Engineer: The target is a CSD domain-containing protein from Oscillospiraceae. The site is mostly loops, mixing hydrophobic side chains with acidic ones and exposed backbone. How does an antibody Fv cover the greasy parts while satisfying the polar groups between them?

Target sequence: MKGTIKFFNTKRGYGFITGEDGNDYFLHISAIESFAGVYPVGGQKVEYGEIYDAPKGKEARHVILVEQ

Starting design: VH: QVQLVESGGGVVQPGRSLRLSCAASGFTFSDYHMHWVRQTTGKGLEWVAIIMLNGTKKYYADSVKGRLTISRDNSKNTLYLQMNSLRVEDTALYYCARYNYNTRRGSFGIDIWGQGTMVTVSS VL: DIQMTQSPSTLSASVGDRVTITCRASQSVYSFLAWYQQKPGKAPNLLIYKAYRLQSGVPSRFSGSGSGTEFTLTISSLQPDDFATYYCQQYFNGFTFGQGTRVEIK

Predicted complex (target, then binder):
């Protein structure tokens, strides 16, 4: 599954991904597998392996930052 | 078969320049981020720089910013390190290293290292 | 840059000992911490990533723990093949190594 970081708050450790399906998914820093060299910022491309149904809403899991 | 071979090291005076090269073979070079990492007996391993697989983004250790420049030519399967304004503390064995950031493609981390090329900066 | 400090710098141990190496980051790296093993004249090998995940092919006597700023590598029962230098590396922002811990025969 592919998407783009909508925004990420490094101090709080969370943000959102906009999927290619047009939906927004919660992104917690613990769901990120690796960085390419810096912490996540808006506009970075991502791949995610899973959508998890959490009480607060849908979360992306197994996220990899794919920089271009 | 997967191989990284560094070259271009040598003995130089402080303030001079060197250019290191790293020839890659046995894998699709443009699929991987690449590092330079250096090593000394006193400091051990020290990360120098990373360049993204398409060359668009580069990140450097604070100790080398503004003096060392990482680059790559994917058509030649080659990684470079331009070293300017060299200091005695830049004396080290310099490794070219492959970075597998995508755990879905296999093992994570710096998985392939060259043999290193020695840079000695002394008066 | 995020600085990584390992302790101890050198550790003497016998085969069968439980060995613990610690690594401290100058600021939170969350769980983006790796452990590498290096023997003289050889390239480093990854042991652990994401603080606790064993790399494929690494013996189960190796384990990692911690998050934030404090991390440990544990070897539950030291084997002859484990005498080496161990490096932690953060990969949250940059790729900073610790100064290394040399594990040697008592």
């Amino acid at each position: 599954m592919k998407g783009t970081i909508k925004f990420f708050n490094t101090k709080r450790g969370y943000g959102f991904i906009t999927g290619e399906d047009g939906n927004d998914y919660f992104l917690h820093i613990s769901a990120i597998e690796s960085f390419a060299g810096v912490y996540p910022v808006g506009g970075q491309k991502v791949e995610y392996g899973e959508i998890y149904d959490a009480p607060k809403g849908k979360e992306a899991r197994h996220v990899i930052l794919v920089e271009q | 078969q997967v191989q990284l071979v560094e070259s271009g090291g040598g003995v130089v005076q402080p303030g001079r320049s060197l250019r290191l090269s790293c020839a890659a073979s046995g894998f699709t070079f443009s699929d991987y981020h690449m590092h330079w990492v250096r090593q000394t007996t006193g400091k051990g391993l020290e990360w120098v720089a990373i360049i993204m697989l398409n060359g668009t983004k580069k990140y450097y250790a604070d100790s080398v910013k503004g003096r060392l420049t990482i680059s790559r030519d994917n058509s030649k399967n080659t990684l470079y390190l331009q070293m300017n304004s060299l200091r005695v503390e830049d004396t080290a064995l310099y490794y070219c290293a492959r970075y597998n950031y995508n755990t879905r493609r296999g093992s994570f981390g710096i998985d392939i290292w060259g043999q290193g090329t020695m840079v000695t900066v002394s008066s | 840059d995020i600085q990584m400090t390992q302790s101890p710098s050198t550790l003497s141990a016998s085969v069968g000992d439980r060995v613990t190496i610690t690594c401290r980051a100058s600021q939170s790296v969350y769980s983006f911490l790796a452990w590498y093993q290096q023997k003289p004249g050889k390239a480093p090998n990854l042991l652990i990533y994401k603080a606790y995940r064993l790399q494929s092919g690494v013996p189960s006597r190796f384990s990692g723990s911690g998050s934030g700023t404090e991390f440990t590598l544990t070897i539950s029962s030291l084997q002859p093949d484990d005498f080496a230098t161990y490096y932690c590396q953060q990969y949250f922002n940059g790729f900073t190594f610790g100064q290394g811990t040399r594990v040697e025969i008592k």

Analyst: We can examine that mutation by mutation, comparing each step with the baseline, the best design so far. All structures and outcomes here are computed, with no experiment to confirm them. Numbering is sequential along each chain.

Engineer: What happens with VL Y30M and VL N93L together?

Analyst: The pair is predicted to diminish binding. In the baseline, VL Tyr30 hydrogen-bonds to the backbone of target Thr10 and rests on Ile29, while VL Asn93 lies against target Tyr39. The variant has no reliable pose, and neither mutation can be singled out.

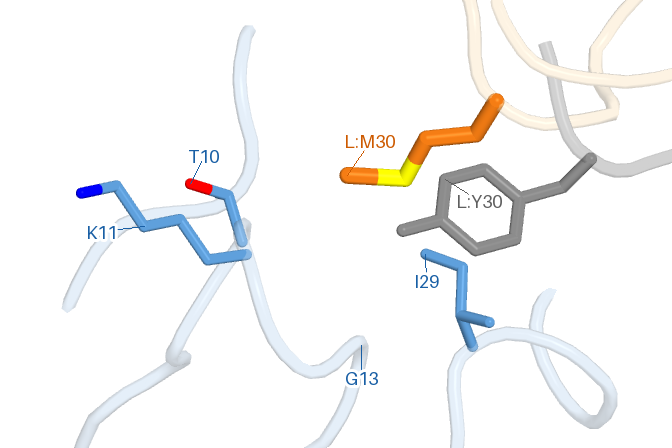
VL Y30M near target Thr10, Lys11, Gly13 and Ile29, with the old side chain gray, the new one orange and target residues blue. Only one of the repeated predictions is pictured each time, with dashes for its possible hydrogen bonds; the text follows the consensus of the predictions, so the two can differ.

Engineer: And VH Y99H with VL K50Y?

Analyst: These too are predicted to diminish binding. VH Tyr99 only grazes target Phe35, but VL Lys50 hydrogen-bonds to the backbone of target Ser30 and Ile32. Losing an amine suited to backbone carbonyls may matter, though the mutations come together and the new pose is uncertain.

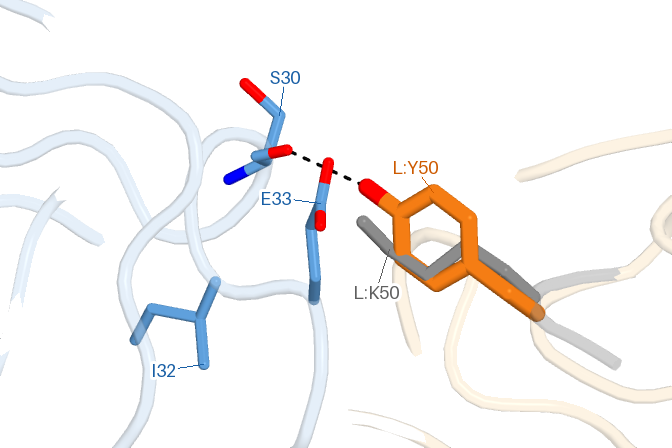
VL K50Y near target Ser30, Ile32 and Glu33.

Engineer: What about VL Y30W alone?

Analyst: It is predicted to boost binding and becomes the baseline. This CDR-L1 position gives up its hydrogen bond to target Thr10, keeps Ile29 and spreads onto Arg12 and Gly13. Glycine leaves the backbone exposed, so a broad, flat indole plausibly gains more than the hydroxyl provided.

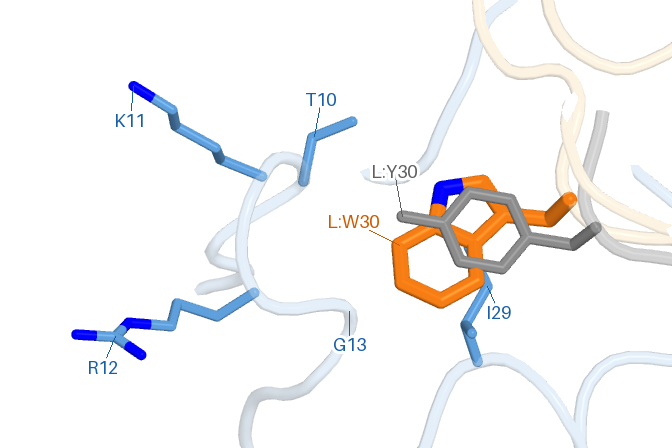
VL Y30W near target Thr10, Arg12, Gly13 and Ile29.

Engineer: Then VL W30A?

Analyst: Predicted binding diminishes sharply, and the complex cannot be placed with confidence. A methyl group presumably cannot cover target Arg12, Gly13 and Ile29 as the indole does.

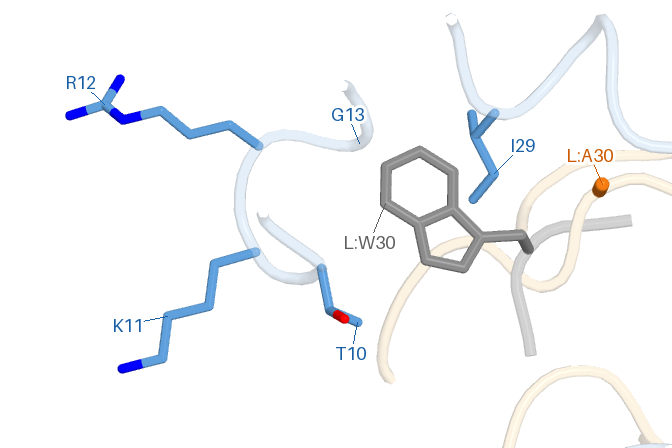
VL W30A near target Arg12, Gly13 and Ile29.

Engineer: What does VH N54L do, in CDR-H2?

Analyst: It leaves predicted binding essentially unchanged, so the baseline stands. Asparagine brushes target Glu67 and Gln68, and leucine settles against Gln68. Hydrophobic contact seems to earn little at this polar end of the target.

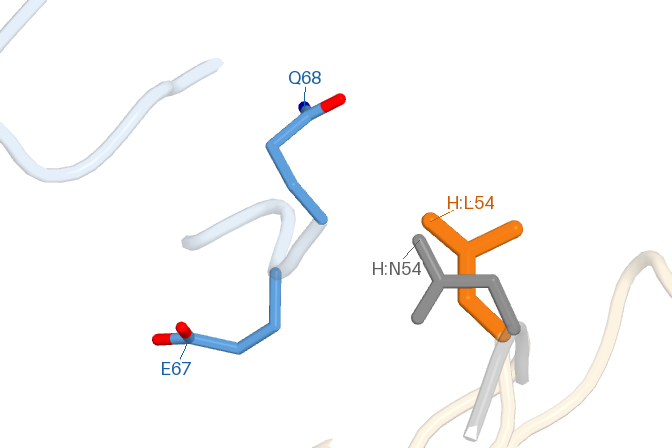
VH N54L near target Glu67 and Gln68.

Engineer: And VL F95L, in CDR-L3?

Analyst: That is predicted to diminish binding. The phenyl ring lies on target Gly37, whereas leucine holds no consistent contact. VH Tyr101 and Arg104 also lose hydrogen bonds to target Ser34 and His62, so the ring may help seat the whole Fv.

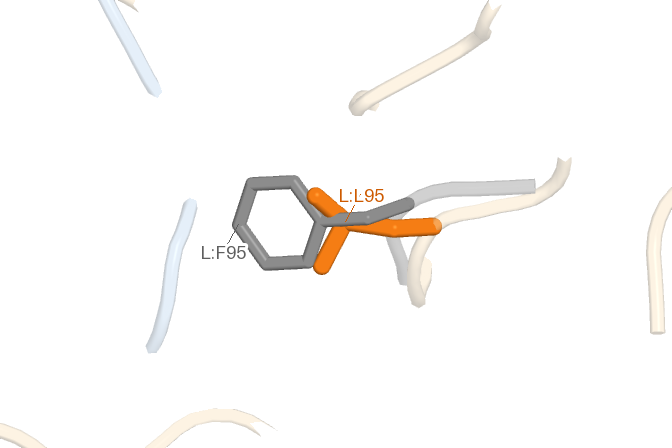
VL F95L, with the old binder laid onto the new pose and no target residue close enough to draw.

Engineer: How do VH T103P and VL F32I fare together?

Analyst: They are predicted to diminish binding greatly. VH Thr103 merely skims target Glu33 and Ile64, while VL Phe32 covers the hydrophobic cluster of target Ile29, Ile32 and Phe35. No trustworthy pose emerges, and either the lost ring or a proline-constrained CDR-H3 could be responsible.

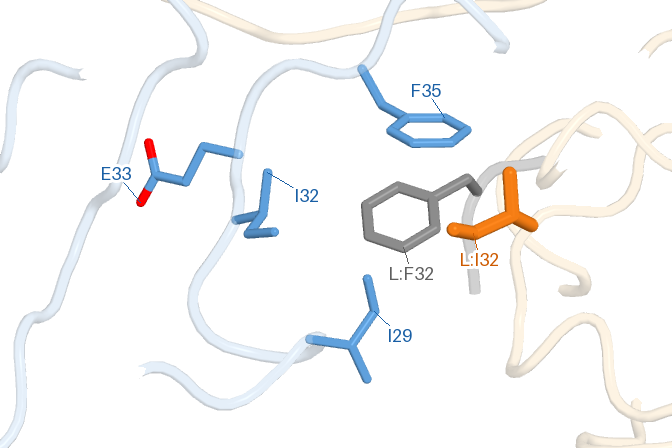
VL F32I near target Ile29, Ile32, Glu33 and Phe35.

Engineer: What about VH F108R?

Analyst: The mutation is predicted to diminish binding severely. This CDR-H3 ring sits against target Ser34, and with arginine the pose becomes unreliable. Target Glu33 is nearby, but a flexible, charged chain apparently cannot replace the ring's packing.

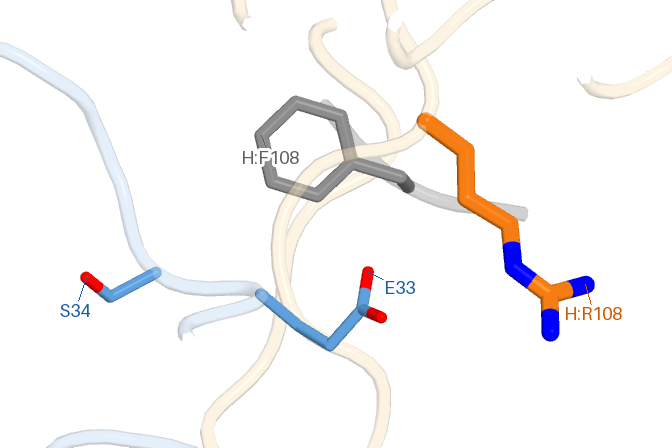
VH F108R near target Glu33 and Ser34.

Engineer: And VH M52W?

Analyst: It is predicted to boost binding greatly and is carried forward. Methionine touches target Ala36 and Glu67. Tryptophan keeps both, reaches Leu65 and Val66, and hydrogen-bonds to the Ala36 backbone, so the indole seems to supply both nonpolar surface and a well-placed donor. VH Lys57 and Tyr99 gain hydrogen bonds to target Gln44 and Ser34, although VH Tyr101 and Arg104 lose theirs to Ser34 and His62.

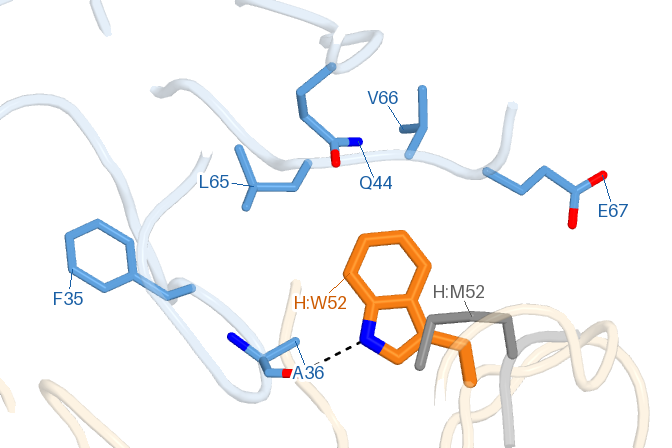
VH M52W near target Ala36, Leu65, Val66 and Glu67.

Engineer: What follows from VH R104Y?

Analyst: Predicted binding diminishes. Arginine hardly reaches target Gly49 and His62, whereas tyrosine hydrogen-bonds to their backbones and packs against Glu47, Tyr48, His62 and Ile64. However, VH Trp52 loses target Leu65 and Val66, and VH Tyr101 loses Ile64. The new contacts may come at the expense of more valuable ones.

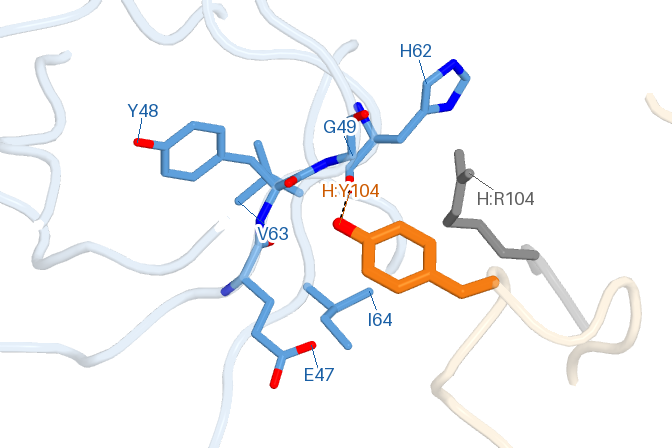
VH R104Y near target Glu47, Tyr48, Gly49, His62 and Ile64.

Engineer: And VL F32S by itself?

Analyst: It is predicted to diminish binding steeply. Phenylalanine spans target Ile29 and Phe35, but serine retains only Phe35. Across the interface, VH Trp52 slips off target Leu65 and Val66. A small polar residue probably leaves the hydrophobic cluster poorly covered.

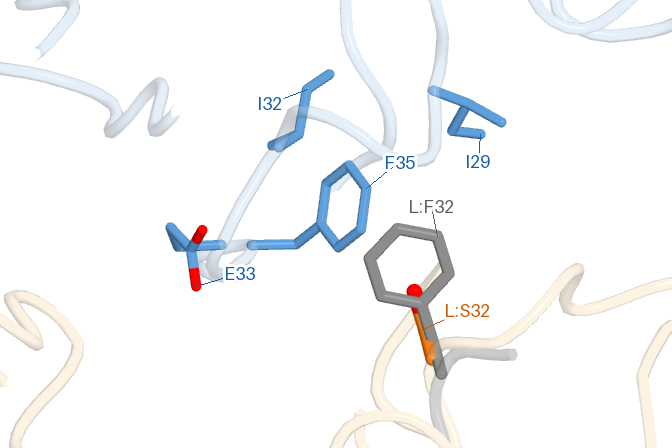
VL F32S near target Ile29, Ile32 and Phe35.

Engineer: What if we make VH W52L?

Analyst: That is predicted to diminish binding. Like methionine, leucine touches only target Ala36 and Glu67, missing Leu65, Val66 and the backbone hydrogen bond. Hydrophobicity alone appears insufficient without the indole's reach and donor.

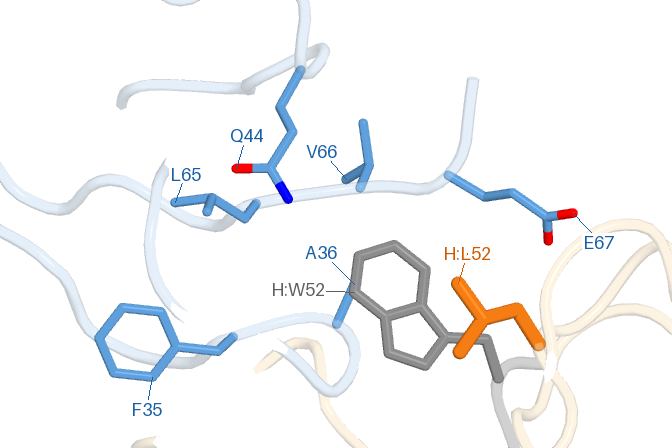
VH W52L near target Ala36, Leu65, Val66 and Glu67.

Engineer: How about VH L53V with VH N54R?

Analyst: This step is predicted to boost binding, and both mutations enter the baseline. Previously, VH Leu53 has no stable contact and Asn54 leans on target Glu67. Now the backbone from VH Val53 through Lys57 hydrogen-bonds to Glu67, and VH Arg54 also packs against target Gln68 and bonds to its backbone. The loop seems to cradle the acidic residue, but the credit cannot be divided.

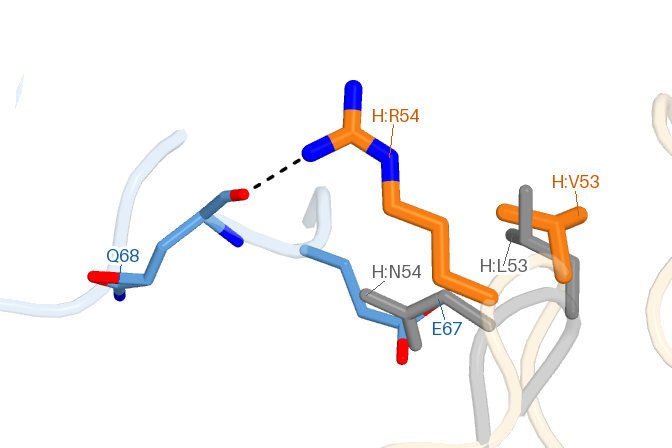
VH L53V and N54R near target Glu67 and Gln68.

Engineer: And VH R54K?

Analyst: Predicted binding holds about level, and arginine stays. Lysine makes the same contacts with target Glu67 and Gln68, suggesting that either long, basic side chain serves.

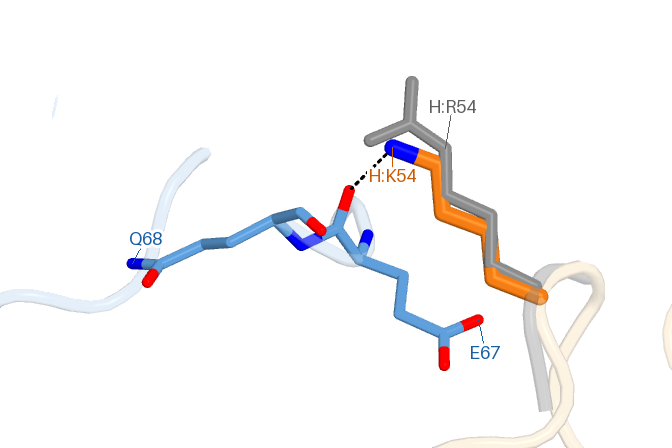
VH R54K near target Glu67 and Gln68.

Engineer: What does VH I50R do?

Analyst: It is predicted to diminish binding substantially. Isoleucine packs against target Ala36. Arginine does too and adds a hydrogen bond to its backbone, but VH Trp52 loses its own bond there, and VH Tyr59 leaves target Gly37. Arginine may compete with the indole while bringing charge into a nonpolar spot.

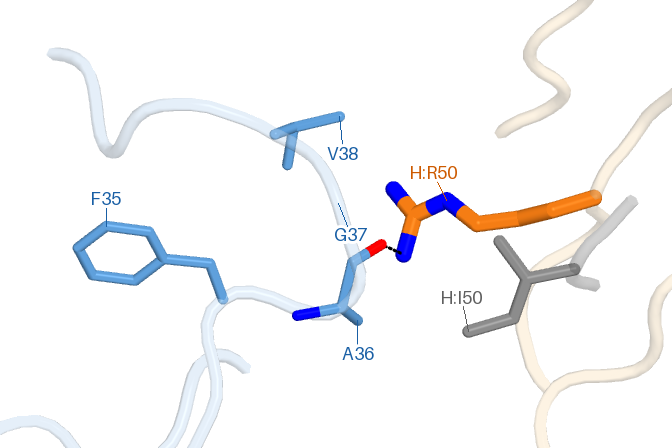
VH I50R near target Phe35, Ala36, Gly37 and Val38.

Engineer: And VL W30Y with VL Y91S?

Analyst: Together they are predicted to diminish binding. VL Tyr30 regains the hydrogen bond to target Thr10 but loses Arg12, and VL Ser91 only brushes target Ser34, where tyrosine packs. The earlier preference for tryptophan suggests the reversal contributes, while the serine's share is unknown.

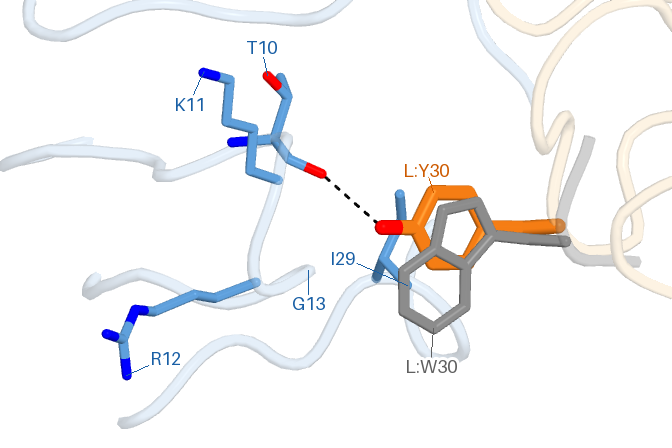
VL W30Y near target Thr10, Arg12, Gly13 and Ile29.

Engineer: What about VH Y101P, in CDR-H3?

Analyst: It is predicted to boost binding and is kept. Tyrosine hydrogen-bonds to the backbone of target Ser34 and Leu65 and packs against those residues, Ala36 and Ile64. Proline makes only glancing contact, though VH Asn102 now meets target Ile64 and VH Thr103 hydrogen-bonds to Glu33. Proline may favor a useful loop shape, but the contacts alone do not explain the gain.

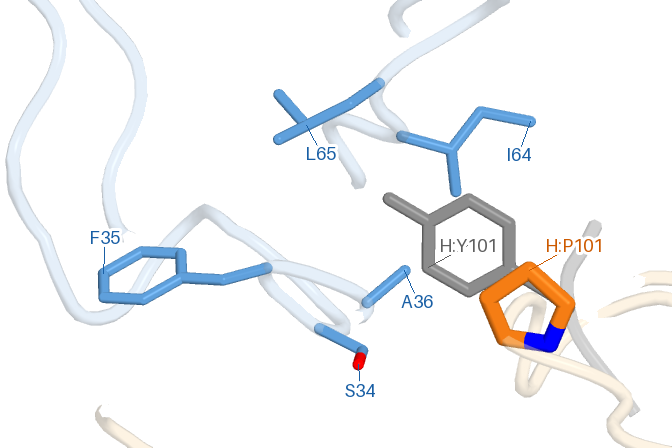
VH Y101P near target Ser34, Ala36, Ile64 and Leu65.

Engineer: Which design comes out best overall?

Analyst: The one carrying VL Y30W and VH M52W, L53V, N54R and Y101P. It is predicted to bind far better than the start, with a confidently modelled interface.

Its sequence is: VH: QVQLVESGGGVVQPGRSLRLSCAASGFTFSDYHMHWVRQTTGKGLEWVAIIWVRGTKKYYADSVKGRLTISRDNSKNTLYLQMNSLRVEDTALYYCARYNPNTRRGSFGIDIWGQGTMVTVSS VL: DIQMTQSPSTLSASVGDRVTITCRASQSVWSFLAWYQQKPGKAPNLLIYKAYRLQSGVPSRFSGSGSGTEFTLTISSLQPDDFATYYCQQYFNGFTFGQGTRVEIK

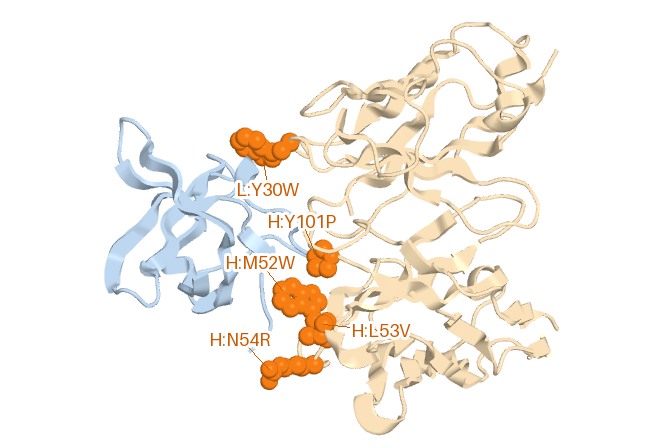
The whole final complex, with the target pale blue, the binder pale orange and side chains that differ from the start as orange spheres.

Engineer: So what does this target want from a binder?

Analyst: The predictions favor aromatic rings on its hydrophobic patches and exposed backbone. VH Trp52 bridges target Ala36 and the Leu65 to Glu67 stretch, VL Trp30 covers Arg12, Gly13 and Ile29, and VL Phe32 spans Ile29 and Phe35. VL Phe95 lies on target Gly37, and VH Phe108 on Ser34.

Around those rings, they favor a CDR-H2 backbone that hydrogen-bonds to target Glu67, as seen with VH Val53 beside Arg54 or Lys54, and proline at VH position 101. The best design also retains VL Lys50 against the backbone of target Ser30 and Ile32.

They disfavor shrinking those rings, placing arginine at VH position 50 or 108, and adding contacts, as VH Tyr104 does, that come with a loss of packing at VH Trp52.